Reading an antibody interface, mutation by mutation

The starting design is an antibody Fv set against the strands and loops of a Streptomyces FAD-binding FR-type domain-containing protein. All structures and binding outcomes here are computed, and none has been measured.

Target sequence: MTMTPAEAPSPEVQIVQVDATGTALLAVVVRCLATTRLGARFRCSSPDGQAVDLVLAEIRRYPQVPVDEVDPPHGARLVLTGAGADDLHFKPGDVLRGTNPTP

Starting design: VH: QVQLQQSGPRLVRPSQTLSLTCAISGDSVSNDDDVWSWIRQSPSRGLEWLGRTFILKRFVNDYAVSVKSRITVNPDTSRNQFTLQLNSVTPEDTALYYCARANVKISYWYEVYDYWGQGTLVTVSS VL: QSALTQPASVSGSPGQSITISCTGTSSDVEKLYGVSWYQQHPDKAPKVLLYEVSKRASGVSSRFSGSKSGNTASLTISGLQAEDQADYHCSSDTRSSLVVFGGGTKLTVL

The predicted pose of the binder on its target:
């Protein structure tokens, strides 16, 4: 009997502050709305129709504690990498929703 | 000014359910910047965090491992309060119970309890 | 047994400095995620002094300072005053983002 692993909750974070945008990199401070794990993927289309495909490469809690996940109600600083990182002009209040990696 | 006013019985028999209420003024239990917790204190164990409730899309609860099987924290938006229920109590549950608030504007990273209720001493005995 | 260990008591004289330690003793808390310190006078609710290791809460004297090294956080009170006689509690997050408190330290000012 093959058991399917329980689905992890979909990661969801709200941007509090944008720290950096650059070629293939987005650094943000967020409030966690659902458990978000290192390696989570965030995909969407920009307003111009460009593909945005970001991978969560780093999670830090203050003052600079690297962690593998963040849970509500706490915040974290996230570094996301990938296509379209500089295309979306993210701002405070924006919500990112994605997919956690399978354990 | 935020104030937390506690109420509830001071004597509970073993095996019964302990129920306490924390009424909030100057803030809302449904404020999504706030986390509402129950913390108890005894001479032998000191302060002990029991659990919290907070709102995202709906209320979420987290509980300490030591009481997770017996505890429920219930927010009530219509009365602007939150309650503690602790089932199957024993004399080990005798303690001074506090409700407390943490606000994410003070720390996005960690809970910092800036307002506390006055405390309710609950004795569990026959 | 608390996962955060504090000395049961410390003492000092007016004008001296004292330090109260808070040590994470399990893998769940040894990183001391976001240490806070609370002061509690007899028959009063705790009052936050420090959070995020070293940040002072609003209205808290600069005589109170905090630090962390490895798995031990420290509260230092300089220029001890009689009013500092109280219980002191540390807190930290667990790895699972739950909250734990230390066992508390009674400070006596002699």
């Amino acid at each position: 009997m093959t058991m399917t692993p329980a689905e992890a909750p979909s990661p969801e974070v709200q941007i509090v502050q944008v720290d950096a945008t650059g070629t293939a990199l987005l650094a943000v401070v967020v409030r966690c709305l659902a458990t978000t794990r290192l390696g989570a993927r965030f995909r969407c289309s920009s307003p111009d129709g460009q593909a945005v495909d970001l991978v969560l490469a780093e999670i830090r809690r203050y003052p600079q504690v690297p962690v593998d996940e963040v849970d509500p109600p706490h915040g974290a600083r996230l570094v996301l990498t990938g296509a379209g990182a500089d295309d979306l002009h993210f701002k405070p209040g924006d919500v990112l929703r994605g997919t956690n990696p399978t354990p | 000014q935020v104030q937390l006013q506690q109420s509830g019985p001071r004597l509970v028999r073993p095996s019964q359910t302990l129920s306490l209420t924390c009424a909030i003024s100057g803030d809302s239990v449904s404020n999504d910047d706030d986390v509402w917790s129950w913390i108890r204190q005894s001479p032998s164990r000191g302060l002990e965090w029991l659990g919290r409730t907070f709102i995202l899309k709906r209320f979420v609860n987290d509980y300490a491992v030591s009481v997770k099987s017996r505890i429920t924290v219930n927010p009530d938006t219509s009365r602007n309060q939150f309650t503690l229920q602790l089932n199957s109590v024993t004399p080990e549950d005798t303690a001074l119970y506090y409700c407390a608030r943490a606000n994410v504007k003070i720390s996005y990273w960690y809970e910092v309890y800036d307002y506390w209720g006055q405390g309710t001493l609950v004795t569990v005995s026959s | 047994q608390s996962a955060l260990t504090q000395p049961a008591s410390v003492s000092g004289s007016p004008g001296q400095s004292i330090t109260i330690s808070c040590t994470g003793t399990s893998s769940d808390v040894e990183k001391l995620y976001g240490v806070s310190w609370y002061q509690q006078h007899p028959d009063k609710a705790p009052k936050v002094l420090l959070y995020e290791v070293s940040k002072r809460a609003s209205g808290v004297s600069s005589r109170f300072s905090g630090s962390k090294s490895g798995n031990t956080a420290s509260l230092t009170i300089s220029g001890l005053q009689a009013e500092d006689q109280a219980d002191y509690h540390c807190s930290s997050d667990t790895r699972s983002s739950l909250v734990v408190f230390g066992g508390g330290t009674k400070l006596t000012v002699l």

Numbering runs sequentially along each chain, without an antibody scheme. In CDR-H3, heavy-chain Tyr108, Trp109 and Tyr110 lie across target Val16, Val29, Arg61, Tyr62, Gly75 and Ala76. In CDR-H2, heavy-chain Phe54 and Leu56 cover target Leu33, Pro72 and Pro73. Heavy-chain Asp33 forms a salt bridge with target Arg31, while the light chain meets target Arg61, Tyr62 and Val65. This design is the current lead until a variant outranks it.

Is heavy-chain L56D a help, a hindrance, or neither for binding?

Prediction: A hindrance. The CDR-H2 leucine rests against target Leu33 and Pro72, whereas the aspartate design cannot be placed reliably. A short, charged side chain probably suits this greasy patch poorly.

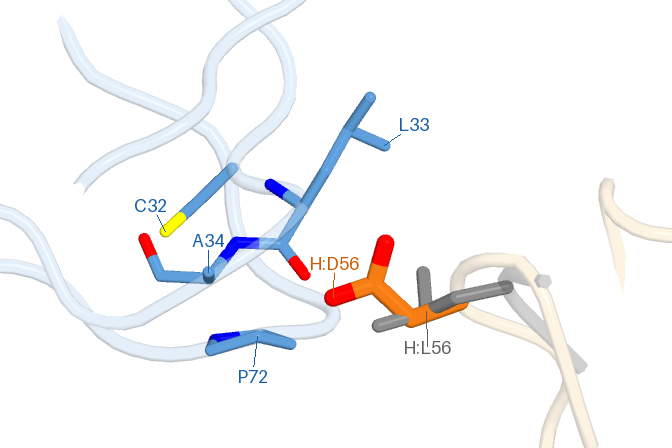
Heavy-chain L56D overlaid on the earlier pose, with the old side chain gray, the new one orange, and target Cys32, Leu33, Ala34 and Pro72 blue. Throughout, dashed lines are the polar contacts of just the one model drawn; a bond that most other predictions lack is treated as absent in the text.

Is heavy-chain Y110G likely to hurt the interaction?

Prediction: No, it should help, and this design becomes the current lead. The CDR-H3 tyrosine leans on target Arg61 and hydrogen-bonds to the backbone of target Tyr62, while glycine only grazes them. Neighbouring heavy-chain Trp109 loses target Val29 but gains contact with target Pro63 and a backbone hydrogen bond to target Tyr62. Glycine's small size and flexibility may let the loop settle more comfortably.

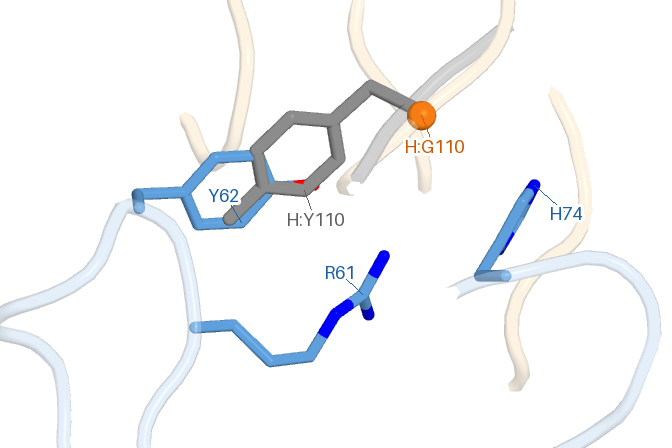
Heavy-chain Y110G beside target Arg61, Tyr62 and His74.

Does heavy-chain Y108L undermine what the current lead does well?

Prediction: No, it builds on it and is carried forward. Leucine keeps the tyrosine's contact with target Val16 and its backbone-to-backbone hydrogen bond with target Gly75, and adds packing against target Arg31 and Gly75. Heavy-chain Trp109 regains target Val29, though it gives up hydrogen bonds to target Arg61 and Tyr62. A branched hydrocarbon seems to fit these strands better than a long aromatic side chain.

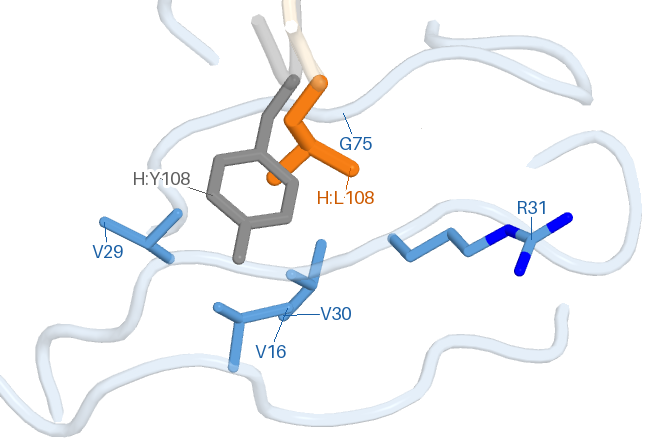
Heavy-chain Y108L among target Val16, Val29, Arg31 and Gly75.

What does heavy-chain W109V, together with light-chain K31F/T94D, do to the interaction?

Prediction: It loosens it greatly. In the current lead, the tryptophan spans target Val29, Tyr62, Gly75 and Ala76, the CDR-L1 lysine touches target Val65, and the CDR-L3 threonine's backbone bonds to target Arg61. The variant has no dependable placement. Losing the broad indole ring is a plausible cause, but the three mutations cannot be judged separately.

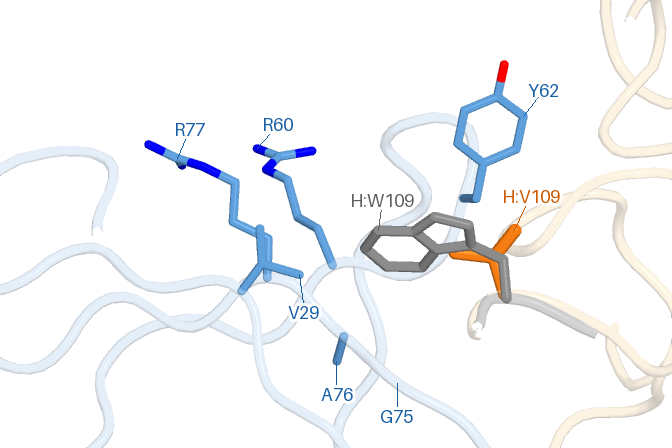
Heavy-chain W109V overlaid on the earlier pose, near target Val29, Tyr62, Gly75 and Ala76.

What is the verdict on light-chain R95Y: help, hindrance, or neither?

Prediction: A severe hindrance. This CDR-L3 arginine hydrogen-bonds through its backbone to target Arg61, and with tyrosine the binding arrangement becomes uncertain. Tyrosine offers the same backbone, so that bond alone does not explain the loss. The ring may disturb the loop's shape.

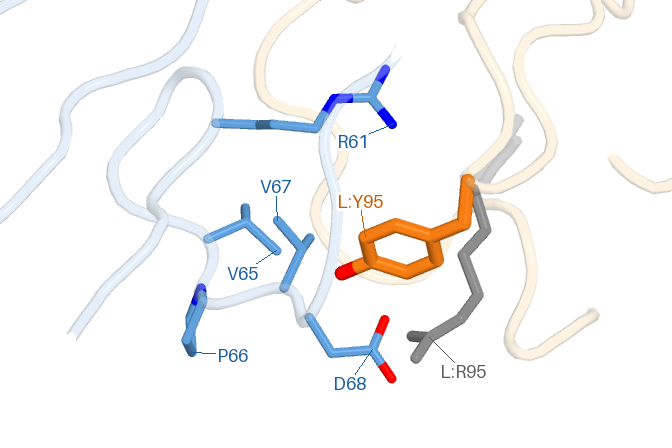
Light-chain R95Y overlaid on the earlier pose, near target Arg61, Val65, Val67 and Asp68.

Should we expect heavy-chain F59W to hurt binding?

Prediction: No, binding probably stays the same, and the current lead is kept. Neither aromatic side chain makes lasting contact with the target from this CDR-H2 position. Elsewhere, heavy-chain Glu111 gains a hydrogen bond to target His74, with no evident benefit.

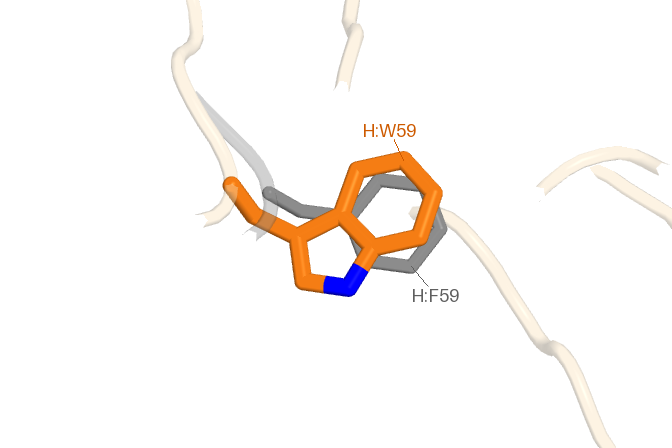
Heavy-chain F59W, with no target residue near enough to draw.

Does heavy-chain I55L weaken the current lead's hold?

Prediction: Yes, it weakens it. Neither isomer engages the target consistently from CDR-H2, so direct contacts offer no explanation. Farther away, heavy-chain Trp109 gains target Arg61 and Pro63, while packing is lost between heavy-chain Glu111 and target His74, and between the light chain and target Arg61 and Tyr62. The effect may be indirect.

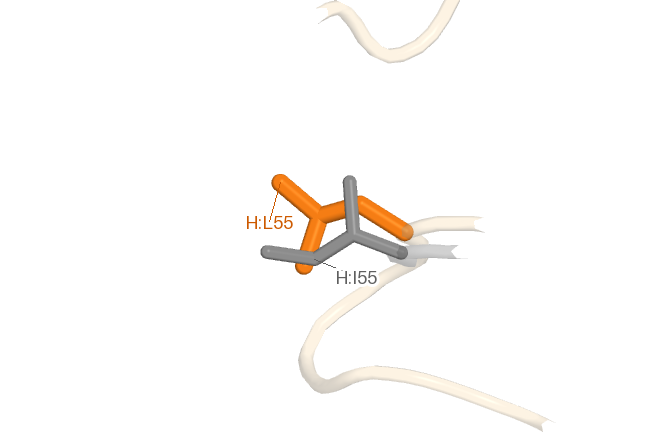
Heavy-chain I55L, with no target residue close enough to show.

What happens to the interaction with light-chain S96G?

Prediction: Nothing notable, and the current lead stands. Serine and glycine both merely brush target Asp71 from CDR-L3, which suggests that the hydroxyl contributes little.

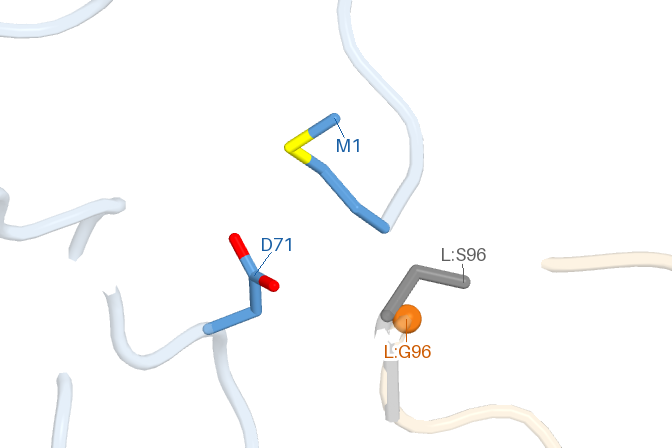
Light-chain S96G near target Met1 and Asp71.

Does heavy-chain D32E/I55D/F59W help, hinder, or do neither?

Prediction: It helps, and all three mutations enter the current lead. In CDR-H1, glutamate keeps the aspartate's backbone hydrogen bond to target Arg31, and the other two positions still make no stable contact with the target. Their neighbours change instead: heavy-chain Leu56 trades target Pro72 for target Arg31 and Pro73, and heavy-chain Lys57 reaches target Leu33. Light-chain Asp93 loses its salt bridge to target Arg61. CDR-H2 may be better seated, though this comparison cannot credit any one mutation.

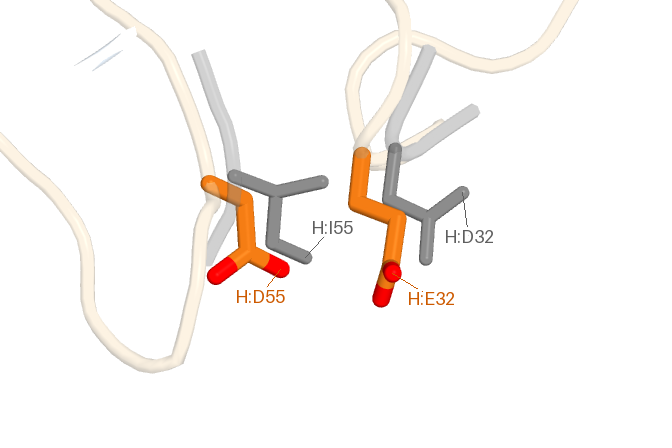
Heavy-chain D32E/I55D, with no target residue near enough to draw.

Is heavy-chain E32Q/V104Q/L108Q likely to harm the interaction?

Prediction: Yes, badly. The backbone hydrogen bonds to target Arg31 and Gly75 survive, but heavy-chain Gln108 lacks the leucine's packing against target Val16, Arg31 and Gly75. Heavy-chain Gln104 meets target Pro73, where valine met target Arg31, and heavy-chain Trp109 loses target Val29. Polar amides probably replace the CDR-H3 hydrocarbons poorly, although no single mutation is isolated.

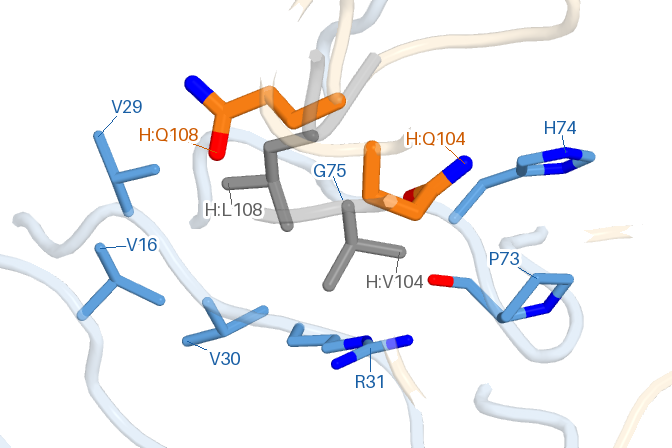
Heavy-chain V104Q/L108Q among target Val16, Val29, Arg31, Pro73 and Gly75.

Does heavy-chain E32D undercut the current lead?

Prediction: No, it keeps pace, and glutamate stays. Either acid bonds to target Arg31 through its backbone, so side-chain length seems unimportant. Because heavy-chain F59W is also neutral alone, heavy-chain I55D is the likeliest source of the earlier joint gain, though it is never tested by itself.

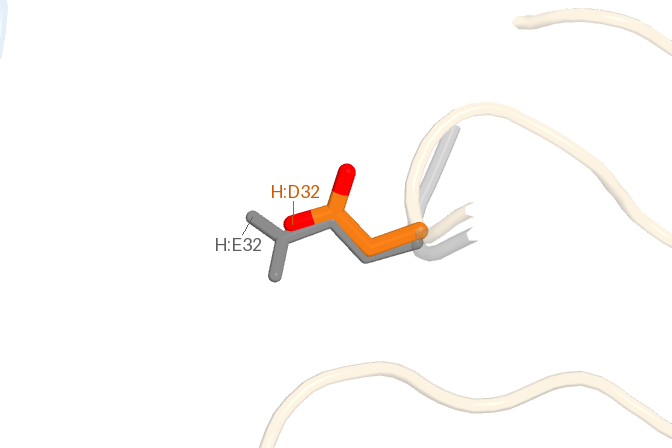
Heavy-chain E32D, with no target residue close enough to show.

What does heavy-chain L56H do to binding?

Prediction: Very little, so leucine remains. Its packing against target Arg31, Leu33 and Pro73 gives way to a histidine hydrogen bond with target Arg31, while heavy-chain Arg52 picks up target Pro73. The new contacts may offset the lost ones.

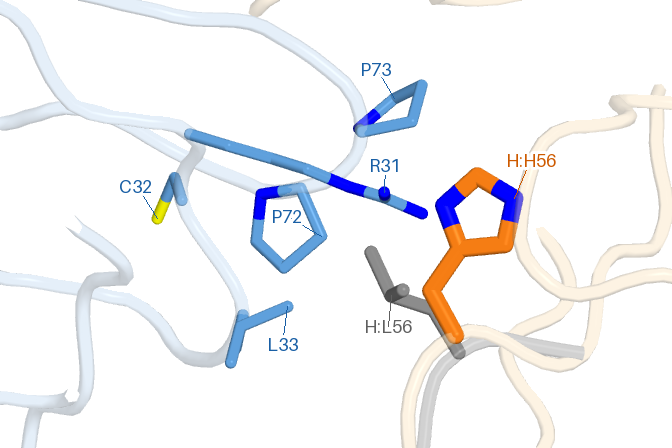
Heavy-chain L56H beside target Arg31, Leu33, Pro72 and Pro73.

Would you call heavy-chain L56Q a help, a hindrance, or neither?

Prediction: A hindrance. Glutamine touches the same target residues as leucine and even adds a hydrogen bond to the backbone of target Cys32. However, heavy-chain Lys57 loses target Leu33, and heavy-chain Val104 loses target Arg31. The new bond may not repay the cost of taking a flexible amide out of water.

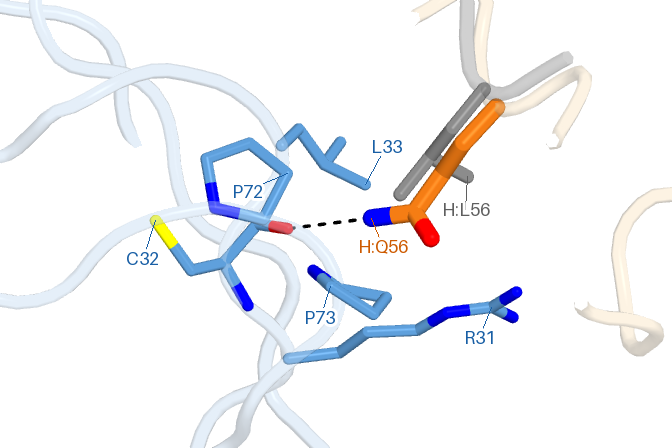
Heavy-chain L56Q beside target Arg31, Cys32, Leu33 and Pro73.

Is the interaction likely to suffer from heavy-chain L56F?

Prediction: No, it probably holds level, leaving the current lead in place. Phenylalanine covers target Arg31, Leu33 and Pro73 as leucine does, so the patch appears to have room for a larger nonpolar group. Elsewhere, target His74 loses heavy-chain Glu111 but gains light-chain Asp93.

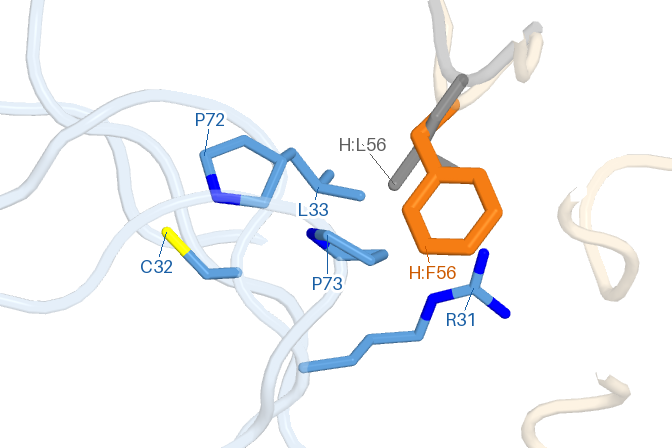
Heavy-chain L56F beside target Arg31, Leu33, Pro72 and Pro73.

Does heavy-chain R58L undermine the current lead's fit?

Prediction: Yes, it does. This CDR-H2 arginine lies against target Pro9, forms a salt bridge with target Glu12 and hydrogen-bonds to the backbone of target Leu33. Leucine sustains none of these contacts, presumably because it lacks the reach, charge and hydrogen-bond donors.

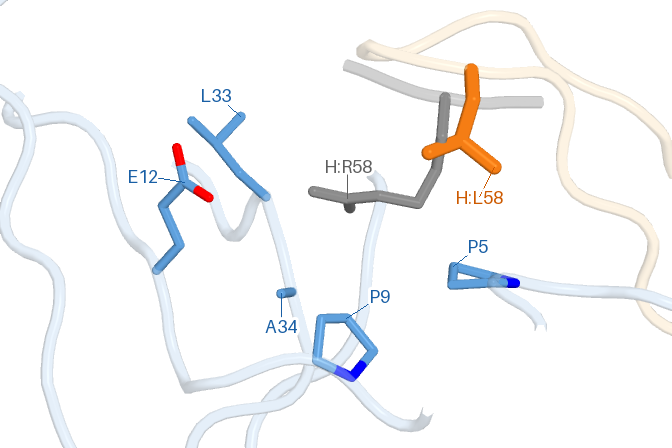
Heavy-chain R58L near target Pro9, Glu12 and Leu33.

How does heavy-chain L56M affect the interaction?

Prediction: The interaction holds, and the current lead is unchanged. Methionine keeps the leucine's contacts with target Arg31 and Pro73 but lets go of target Leu33. Its flexible, nonpolar chain seems an adequate substitute.

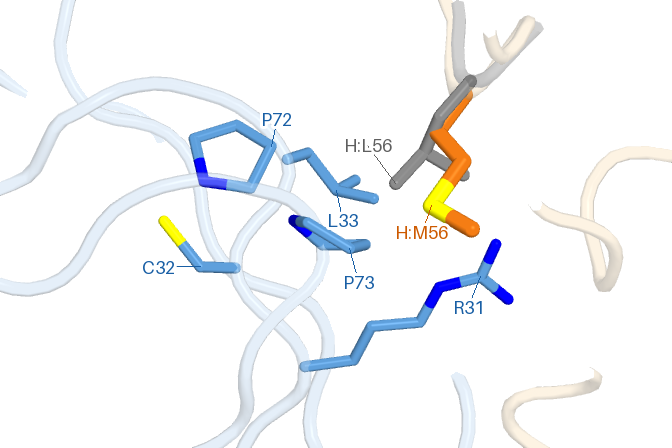
Heavy-chain L56M beside target Arg31, Leu33, Pro72 and Pro73.

Is heavy-chain L108A helpful, harmful, or neither?

Prediction: Very harmful. Alanine preserves the backbone pairing with target Gly75 but loses the leucine's packing against target Val16, Arg31 and Gly75. Hydrogen bonds to target His74 and Tyr62 also disappear elsewhere. A methyl group is probably too small for this site, and the backbone bond cannot make up the difference.

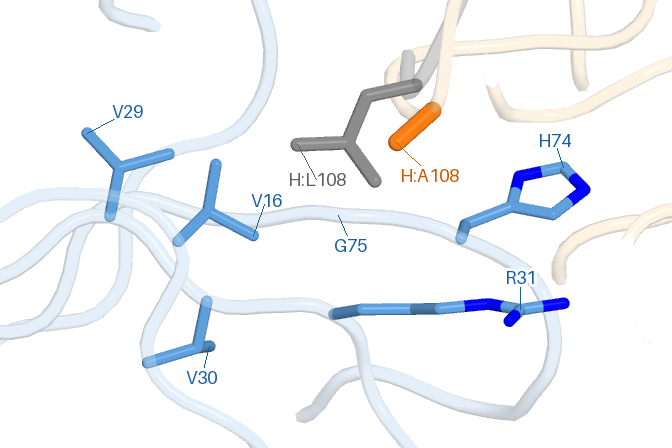
Heavy-chain L108A among target Val16, Val29, Arg31 and Gly75.

Would light-chain Y33F hurt binding?

Prediction: No, binding should stay about the same, and tyrosine is retained. Both rings sit against target Arg61 and Val65 from CDR-L1, and phenylalanine also reaches target Val67. The hydroxyl appears dispensable.

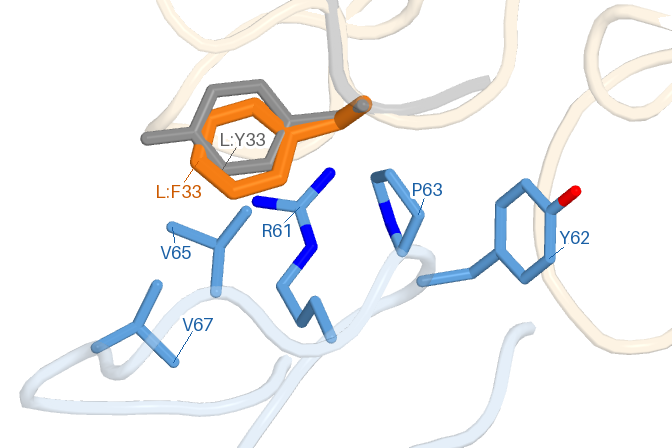
Light-chain Y33F near target Arg61, Val65 and Val67.

The best design overall carries heavy-chain D32E/I55D/F59W/Y108L/Y110G and an unchanged light chain. It is predicted to bind far better than the starting design, with a confidently modelled interface.

Final design: VH: QVQLQQSGPRLVRPSQTLSLTCAISGDSVSNEDDVWSWIRQSPSRGLEWLGRTFDLKRWVNDYAVSVKSRITVNPDTSRNQFTLQLNSVTPEDTALYYCARANVKISLWGEVYDYWGQGTLVTVSS VL: QSALTQPASVSGSPGQSITISCTGTSSDVEKLYGVSWYQQHPDKAPKVLLYEVSKRASGVSSRFSGSKSGNTASLTISGLQAEDQADYHCSSDTRSSLVVFGGGTKLTVL

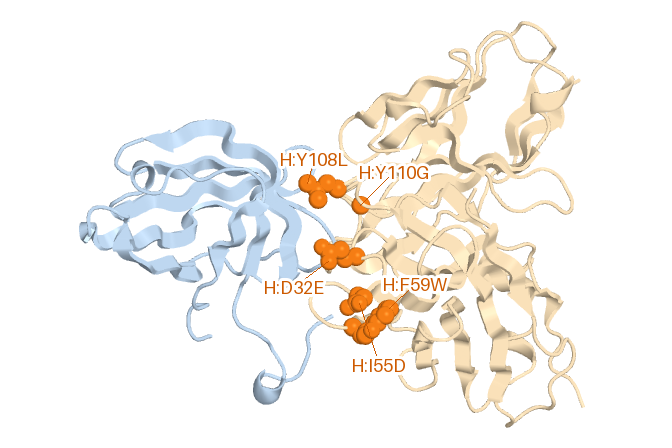
The whole final complex, with the target pale blue, the binder pale orange, and side chains that differ from the start as orange spheres.

What, then, does this target want? The predictions favor a CDR-H3 that lays nonpolar side chains on the strands around target Val16, Val29 and Gly75. At heavy-chain position 108, leucine does better than tyrosine and far better than alanine. Heavy-chain Trp109 and Val104 look worth keeping, although each is changed only alongside other mutations, and glycine is preferred to tyrosine at heavy-chain position 110.

In CDR-H2, the predictions favor the long, positive heavy-chain Arg58 facing target Glu12. Heavy-chain position 56 accepts a nonpolar side chain or a ring, with leucine, methionine, phenylalanine and histidine about equal. Heavy-chain Asp55 belongs to a favorable combination despite making no lasting contact. On the light chain, Arg95 is best retained, while position 33 takes tyrosine or phenylalanine.

The changes to avoid, by these predictions, are aspartate or glutamine at heavy-chain 56, leucine at heavy-chain 55 or 58, tyrosine at light-chain 95, and a tiny or probably an amide side chain at heavy-chain 108.